The target is a phasin domain-containing protein from unclassified Deltaproteobacteria, possibly just one domain of it. Its site is a largely helical surface of hydrophobic side chains mixed with polar and charged ones. An 87-residue minibinder meets it mainly through binder helices 3 and 4.

Target sequence: MYNNEMTKKMIKAHKASFENGFNAVVMLQEHTVKAVDNVMKQLPWIPAESRSIINDWHGIYKKYTGDFKEAASENYSRLEKMLTSGIDVLKATKQ

Starting binder: SPKKKKRKKKIKKIIKKIKKKLDEFTDEEGKKGAKKLRKALDKIKEKVDDGEDIDVLDLLYRLAEAYVKGNIPAAHLGIILDVIENA

A model of the two together, with the target as the first chain:
């Protein structure tokens, strides 16, 4: 009958803050890449290969940042699970 | 009691393992987060040395609180969870 509900609520709020902040940064970066691409395609001396390289890099960036977010979110889920259900996992260590 | 002594030894071993992993950070933001967690770990160790009976779940709750209040980076959370999960 231990009350750690404040800590659990703080963890949920912290997770949401991380996800919201991360999504905002990714959306800002995506907006920036789109703006650069729009400017570049209106400048006829810029080769199409240059725009293709930027778009390829952006795809790689999106994959890495997506993988990072997923890993961080999983760790928040591991923490939440251990705090709510981990008593069964940790019972052997309490003997 | 023998069971309390064994539990105390285990908690101190977990604290030591986490501190060792925290020493691996080389970037300034990582080292700053590591310093905050070391401070919390030292405080918990002091309470264990003073006779407070802290089990692994209590340790996790105290570390989670320090992690959130300190706005510590996500990488540090993974370290805490990995050490505790394998303890």
């Amino acid at each position: 009958m231990y009350n750690n509900e404040m800590t659990k609520k703080m963890i949920k709020a912290h997770k949401a803050s991380f996800e919201n902040g991360f999504n905002a940064v990714v959306m800002l970066q995506e907006h920036t890449v789109k703006a650069v691409d729009n400017v570049m395609k209106q400048l006829p001396w810029i080769p199409a290969e240059s725009r293709s390289i930027i778009n390829d890099w952006h795809g790689i960036y999106k994959k890495y940042t997506g993988d990072f977010k997923e890993a961080a979110s999983e760790n928040y889920s591991r923490l939440e699970k251990m705090l709510t259900s981990g008593i069964d996992v940790l019972k052997a260590t309490k003997q | 009691s023998p069971k309390k002594k064994k539990r105390k030894k285990k908690i101190k071993k977990i604290i030591k393992k986490i501190k060792k992993k925290l020493d691996e950070f080389t970037d300034e933001e990582g080292k700053k987060g590591a310093k905050k967690l070391r401070k919390a770990l030292d405080k918990i160790k002091e309470k264990v040395d003073d006779g407070e009976d802290i089990d692994v779940l209590d340790l996790l709750y105290r570390l989670a609180e320090a992690y959130v209040k300190g706005n510590i980076p996500a990488a540090h959370l993974g370290i805490i969870l990995d050490v505790i999960e394998n303890a």

Every structure and outcome here is computed by a predictive model, and none is confirmed by experiment. All swaps are in the binder, and each variant is compared with the baseline, the best design so far.

## Variant 1: position 74

In helix 4, p.Ala74Ile replaces an alanine that only grazes target Ala72 and Asn75. Predicted affinity rises, and the swap joins the baseline. Ile74 packs against both residues and against target Phe68 and Tyr76, probably filling hydrophobic space that a methyl group cannot reach.

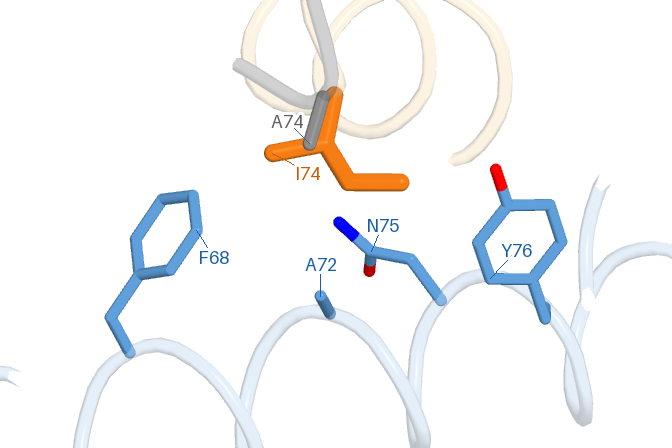
The p.Ala74Ile swap, old side chain gray and new orange, with target Phe68, Ala72, Asn75 and Tyr76 in blue. Only one of the repeated predictions is pictured each time, with dashes for its possible hydrogen bonds; the text follows the consensus of the predictions, so the two can differ.

## Variant 2: position 65

In helix 3, p.Glu65Trp replaces a glutamate that brushes target Thr7. The calculation disfavors it. Trp65 reaches target Met10, but binder Tyr61 loses contact with target Asn4 and Lys8 and its hydrogen bond to the target Leu83 backbone. Two large rings one turn apart may crowd each other.

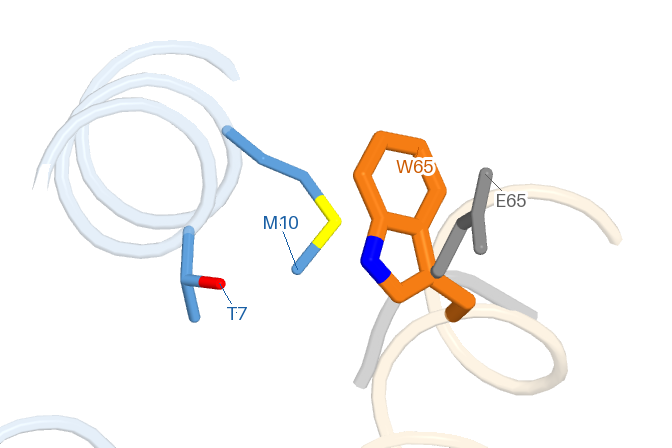
The p.Glu65Trp swap beside target Thr7 and Met10.

## Variant 3: positions 67 and 84

Here p.Tyr67Trp accompanies p.Ile84Glu. Tyr67, in helix 3, lies against target His14 and Tyr76 and hydrogen-bonds to the latter, while Ile84, in helix 4, touches target Ile87. Predicted affinity falls sharply, and no reliable complex emerges. A charge at a hydrophobic contact is a plausible cause, though neither swap is isolated.

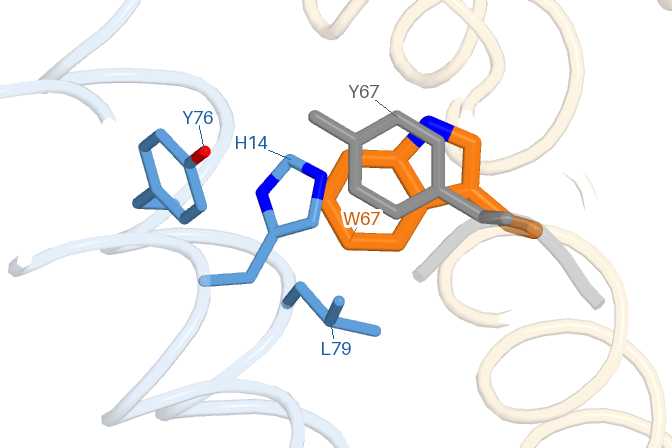
The p.Tyr67Trp swap with target His14, Tyr76 and Leu79.

## Variant 4: positions 60 and 65

This helix 3 variant pairs p.Leu60Val with p.Glu65Trp. Leu60 rests on target Leu79, Met82 and Leu83, and Glu65 skims target Thr7. The pair is far inferior by the score. Trp65 meets target Tyr2, Met6 and Met10, but Val60 misses target Leu79. Since Trp65 alone costs less, the shorter valine appears to add a penalty in this setting.

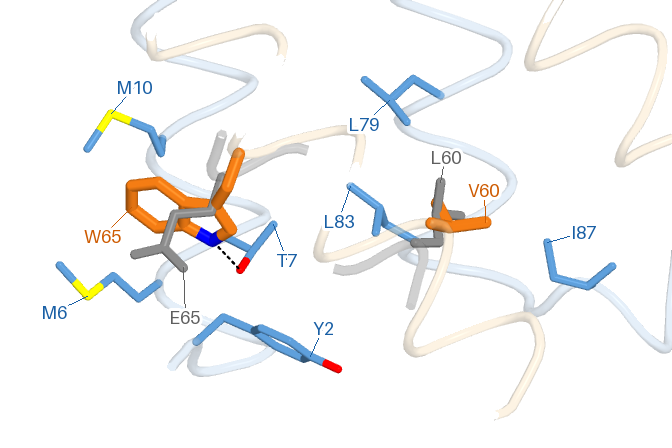
The p.Leu60Val and p.Glu65Trp swaps with target Tyr2, Met6, Met10, Leu79 and Leu83.

## Variant 5: position 84

The swap p.Ile84Leu moves a branch in the side chain that touches target Ile87. Predicted affinity is lower. Leu84 contacts target Met82 instead, and this exchange of hydrophobic partners does not readily explain the loss.

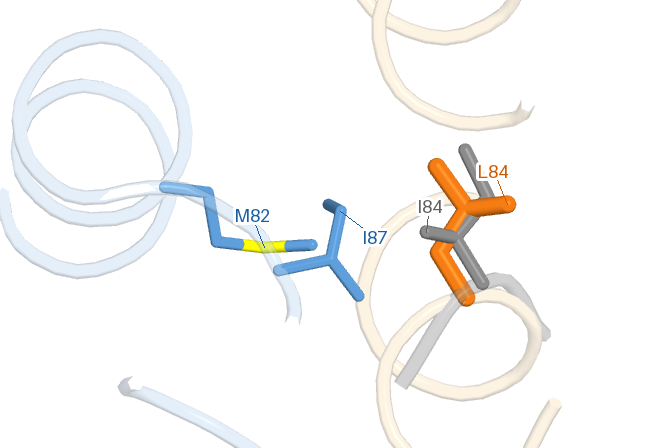
The p.Ile84Leu swap beside target Met82 and Ile87.

## Variant 6: position 69

In helix 3, p.Lys69Met replaces a lysine lying against target Met10. Predicted affinity is essentially unchanged, and the baseline keeps lysine. Methionine makes the same contact, suggesting that the charge matters little here.

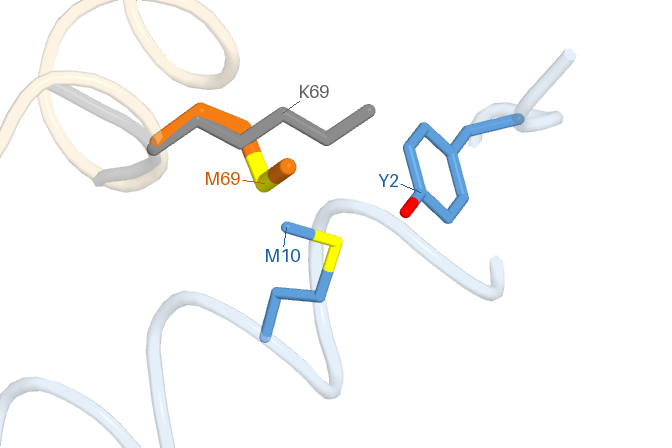
The p.Lys69Met swap with target Tyr2 and Met10.

## Variant 7: positions 65, 78, 82 and 85

Here p.Glu65Thr joins the helix 4 swaps p.Gly78Trp, p.Asp82Glu and p.Glu85Gly. Glu65 grazes target Thr7, and Gly78 grazes target Asn75 and Arg78. Asp82 and Glu85 form salt bridges with that arginine, and Glu85 also pairs with target Lys94 and touches target Met82.

By the model, this variant is much less likely to bind, and its placement is uncertain. Disrupted salt bridges and added bulk at binder position 78 could both contribute.

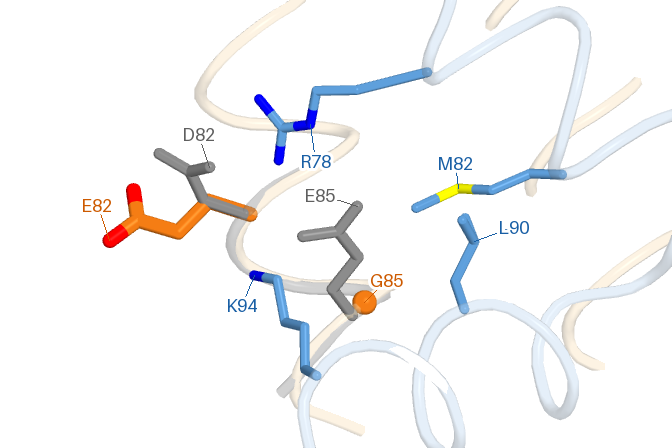
The p.Glu85Gly and p.Asp82Glu swaps laid onto the baseline pose, with target Arg78, Met82, Leu90 and Lys94.

## Variant 8: positions 59, 61, 78 and 85

The swaps are p.Leu59Pro, p.Tyr61Leu, p.Gly78Lys and p.Glu85Arg. In helix 3, Leu59 has no steady partner, while Tyr61 contacts target Asn4, Thr7, Lys8 and Leu83. Gly78 lies near target Arg78, with which Glu85 pairs.

The calculation strongly disfavors the set and finds no dependable binding arrangement. Proline may distort the helix, and the new positive charges may repel target Arg78, but the effects cannot be separated.

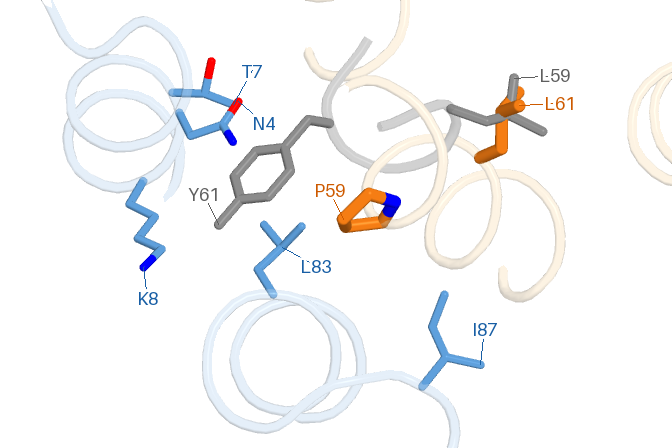
The p.Tyr61Leu and p.Leu59Pro swaps laid onto the baseline pose, with target Asn4, Thr7, Lys8 and Leu83.

## Variant 9: positions 57 and 78

This variant combines p.Leu57Phe and p.Gly78Tyr. Leu57, in helix 3, touches target Leu83, and Gly78 skims target Asn75 and Arg78. Predicted affinity is far lower, with no trustworthy docking. Either ring might be too large for the space between the proteins.

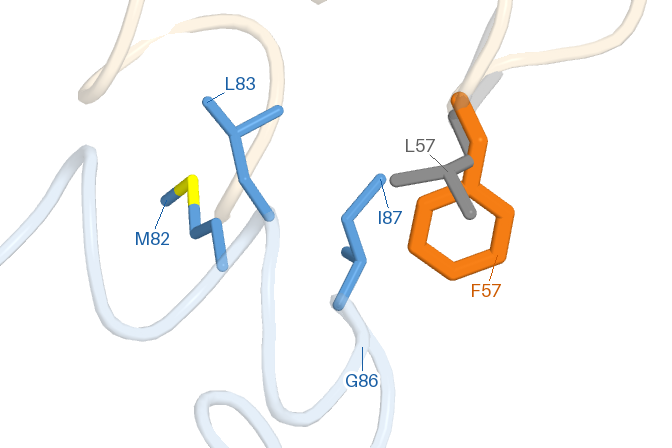
The p.Leu57Phe swap laid onto the baseline pose, with target Met82, Leu83, Gly86 and Ile87.

## Variant 10: position 68

In helix 3, p.Val68Gln replaces a valine nestled against target Met10, Ile11 and His14. Predicted affinity falls steeply, and the model cannot place the binder reliably. A longer, polar side chain probably fits poorly into this largely nonpolar patch.

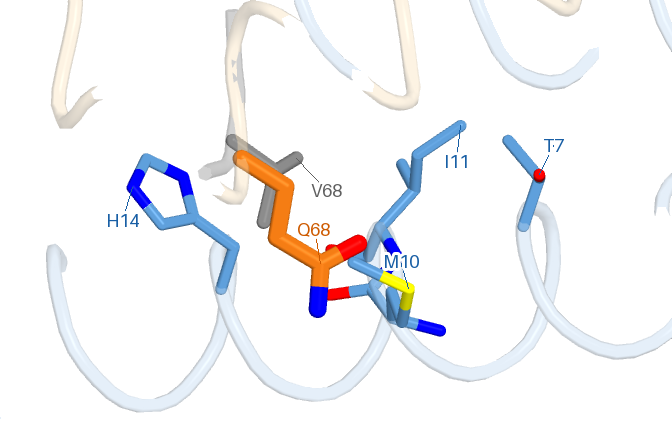
The p.Val68Gln swap laid onto the baseline pose, with target Thr7, Met10, Ile11 and His14.

## Variant 11: position 61

On its own, p.Tyr61Leu removes the ring that contacts target Asn4, Thr7, Lys8 and Leu83, along with its hydrogen bond to the Leu83 backbone. The result is far inferior by the score. Leu61 retains only target Thr7 and Leu83, and binder Tyr67 stops packing against target Tyr76. The likely problem is that nothing replaces the lost contacts.

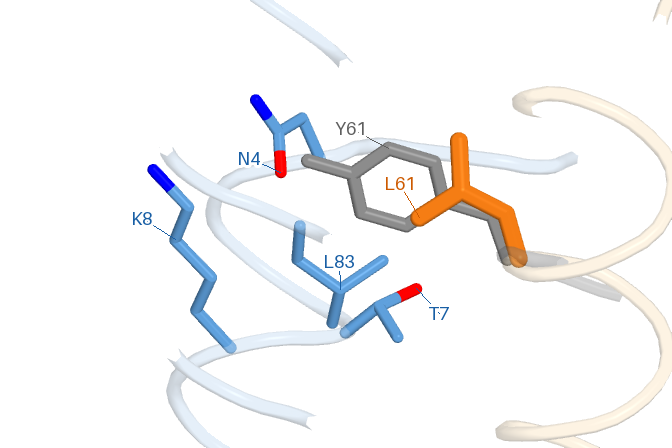
The p.Tyr61Leu swap with target Asn4, Thr7, Lys8 and Leu83.

## Variant 12: position 82

The swap p.Asp82Glu lengthens an acid that forms a salt bridge with target Arg78. Binding is less likely, by the model. Glu82 keeps the charge but scarcely meets the arginine, so the bridge seems to depend on side-chain length.

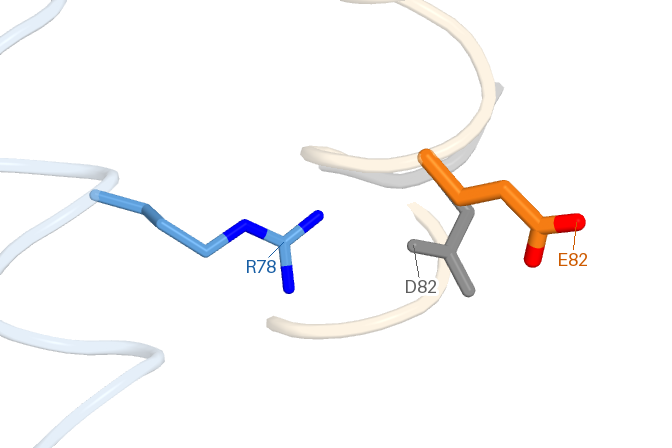
The p.Asp82Glu swap beside target Arg78.

## Variant 13: position 84

With p.Ile84Ala, the side chain resting on target Ile87 shrinks to a methyl group. Predicted affinity is much lower. Ala84 only brushes target Met82 and Ile87, and binder Tyr67 loses its packing and hydrogen bond with target Tyr76. Hydrophobic bulk here may help seat the wider interface.

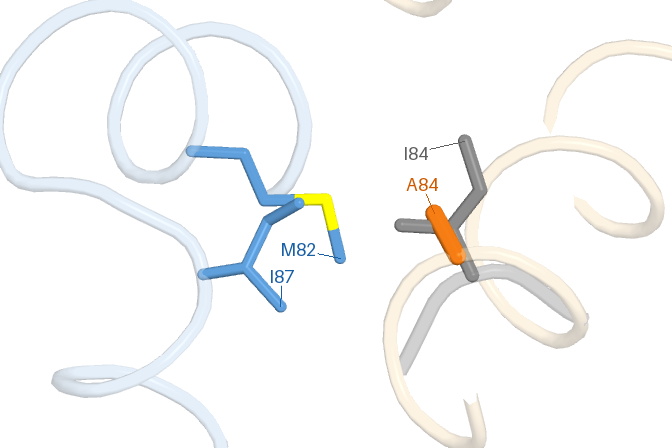
The p.Ile84Ala swap with target Met82 and Ile87.

## Variant 14: positions 61 and 65

Here p.Tyr61Ile accompanies p.Glu65Trp. Tyr61 spans target Asn4, Thr7, Lys8 and Leu83, while Glu65 hardly reaches target Thr7. The pair is superior by the score, and both swaps enter the baseline.

Ile61 contacts target Tyr2, Asn4 and Thr7. Trp65 covers target Tyr2, Met6, Thr7 and Met10 and hydrogen-bonds to Thr7. Because the same tryptophan is disfavored beside Tyr61, the smaller neighbor may give it room to settle. Isoleucine is untested alone, so the gain belongs to the pair.

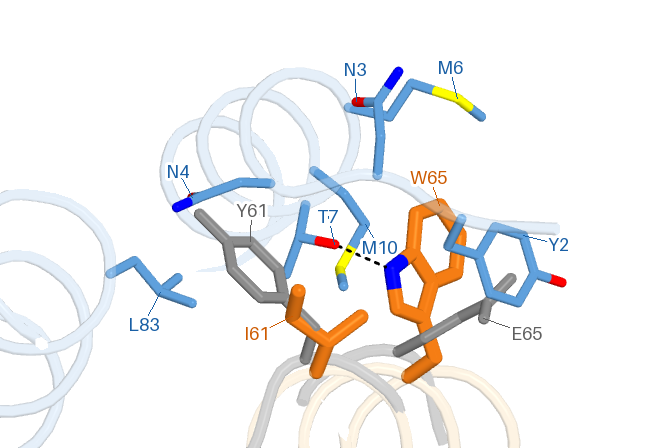
The p.Tyr61Ile and p.Glu65Trp swaps with target Tyr2, Asn4, Met6, Thr7 and Met10.

## Variant 15: positions 56, 65, 67 and 68

Helix 3 receives p.Val56Met, p.Trp65Ser, p.Tyr67Leu and p.Val68Asn. Val56 has no steady partner, and Trp65 covers the patch just described. Tyr67 engages target His14 and Tyr76, and Val68 touches target Met10 and His14.

The set is heavily disfavored by the calculation. Ser65 keeps only target Tyr2, Leu67 cannot hydrogen-bond to target Tyr76 through its side chain, and Asn68 sets a polar group against target Met10. Each change could contribute.

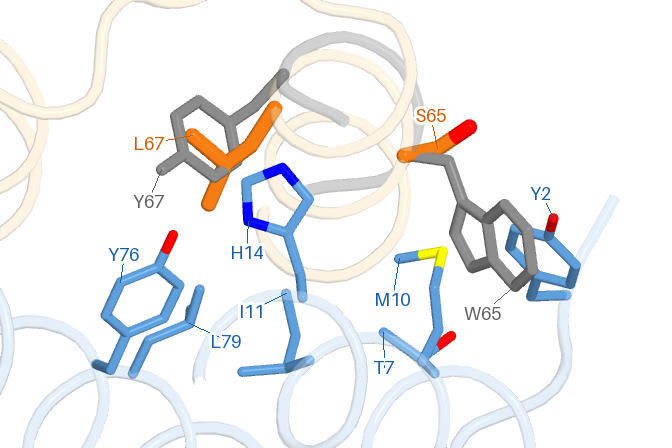
The p.Trp65Ser and p.Tyr67Leu swaps with target Tyr2, Thr7, Met10, His14 and Tyr76.

## Variant 16: positions 57, 60, 67 and 84

The swaps are p.Leu57Gly, p.Leu60Val, p.Tyr67Trp and p.Ile84Leu. Leu57 now only grazes target Asn4, Leu83 and Leu90, while Leu60 rests on target Leu79, Met82 and Leu83. Tyr67 engages target His14 and Tyr76, and Ile84 touches target Met82. Predicted affinity rises, and all four are carried forward.

Trp67 gives up the tyrosine's hydrogen bond but packs against target Ile11, His14 and Tyr76. Gly57 skims target Leu90, Val60 loses target Leu79, and Leu84 keeps target Met82. The broader ring may offset the trimming elsewhere, but no single swap can be credited. Three of them appear in earlier disfavored variants, which suggests that context matters.

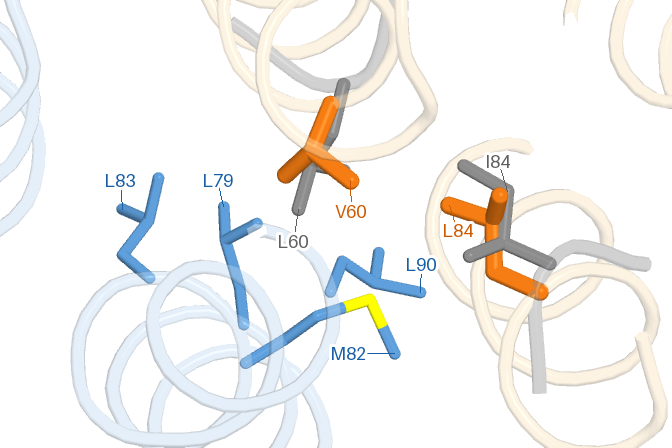
The p.Leu60Val and p.Ile84Leu swaps with target Leu79, Met82, Leu83 and Leu90.

## Variant 17: positions 55, 62, 65 and 67

A loop swap, p.Asp55Glu, joins p.Arg62Met, p.Trp65Tyr and p.Trp67Gln in helix 3. Asp55 brushes target Lys94, and Arg62 has no regular partner. The tryptophans together cover target Tyr2, Met6, Thr7, Met10, Ile11, His14 and Tyr76.

By the model, binding is far less likely, and no convincing complex forms. Losing both broad rings is a plausible, unisolated cause.

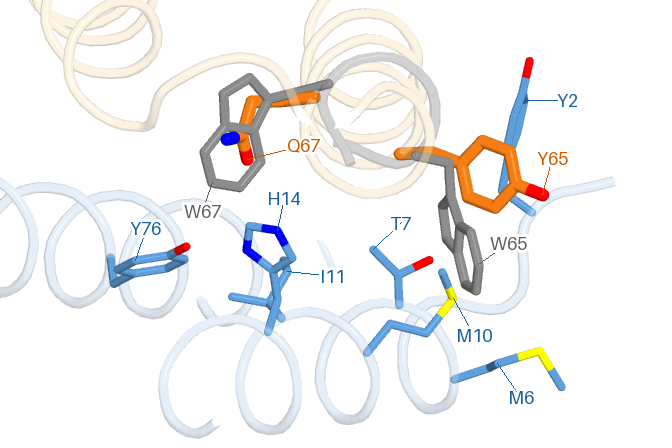
The p.Trp65Tyr and p.Trp67Gln swaps with target Tyr2, Met6, Met10, Ile11, His14 and Tyr76.

## Variant 18: positions 61, 65, 66 and 81

This variant carries p.Ile61Val, p.Trp65Glu and p.Ala66Val in helix 3, and p.Leu81Val in helix 4. Ile61 touches target Tyr2 and Asn4, Trp65 covers its patch, and Ala66 has no steady partner. Leu81 contacts target Asn75, Arg78, Leu79 and Met82.

Predicted affinity falls. Val81 keeps its partners and Val61 meets target Asn4 and Thr7, but Glu65 loses target Met6 and Thr7, including the hydrogen bond. That reduced coverage may explain part of the decline.

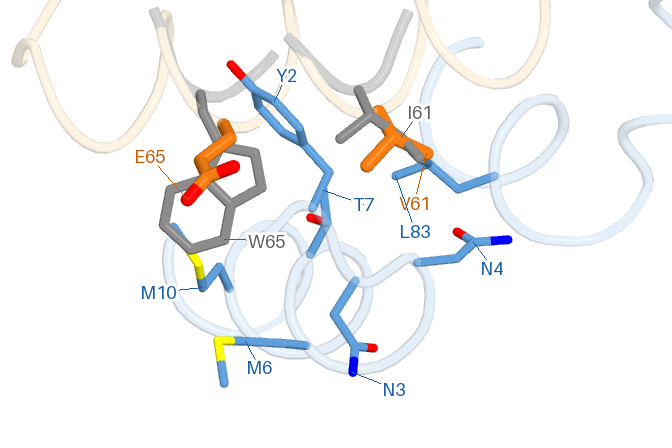
The p.Ile61Val and p.Trp65Glu swaps with target Tyr2, Asn4, Met6, Thr7 and Met10.

## Variant 19: position 23

In helix 1, p.Asp23Lys reverses the charge of a residue with no steady target contact. The variant is about level by the score, and the baseline stands. Lys23 also finds no partner, probably because it lies away from the interface.

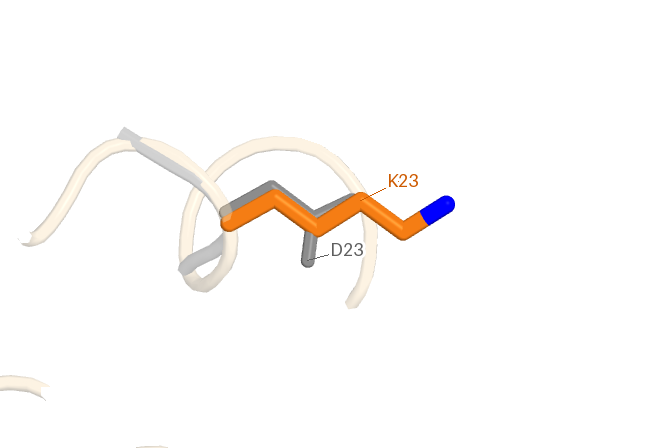
The p.Asp23Lys swap, with no target residue near enough to draw.

## The resulting design

The best design is variant 16, whose predicted affinity is far higher than that of the start and whose interface is modelled with confidence. It carries p.Leu57Gly, p.Leu60Val, p.Tyr61Ile, p.Glu65Trp, p.Tyr67Trp, p.Ala74Ile and p.Ile84Leu.

Final binder: SPKKKKRKKKIKKIIKKIKKKLDEFTDEEGKKGAKKLRKALDKIKEKVDDGEDIDVGDLVIRLAWAWVKGNIPIAHLGIILDVLENA

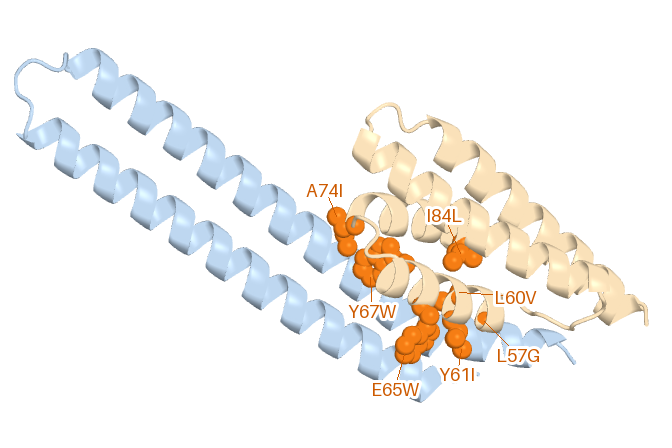
The final complex, with the target pale blue, the binder pale orange and side chains that differ from the start as orange spheres.

## What the target wants

On binder helix 3, the predictions favor broad aromatic rings beside compact hydrophobic residues. Trp65, paired with Ile61, covers target Tyr2, Met6, Thr7 and Met10. Trp67 spans target Ile11, His14 and Tyr76, and Val68 fits against target Met10 and His14. Val60 meets target Met82 and Leu83, though it, like Trp67, is supported only in combination.

On helix 4, they favor branched hydrophobic residues bordered by acids. Ile74, against target Phe68, Ala72, Asn75 and Tyr76, is the one gain traced to a single swap. Binder Leu77 and Leu81 cover target Asn75 and Leu79, and position 84 suits isoleucine or leucine, depending on context. Binder Asp82 and Glu85 pair with target Arg78, with aspartate preferred to glutamate at 82.

The predictions disfavor glutamine at binder position 68, alanine at 84, leucine alone at 61, and Trp65 beside Tyr61. Bulky residues at 78, proline in helix 3 and loss of the acid at 85 also look risky, although that evidence comes only from combined swaps.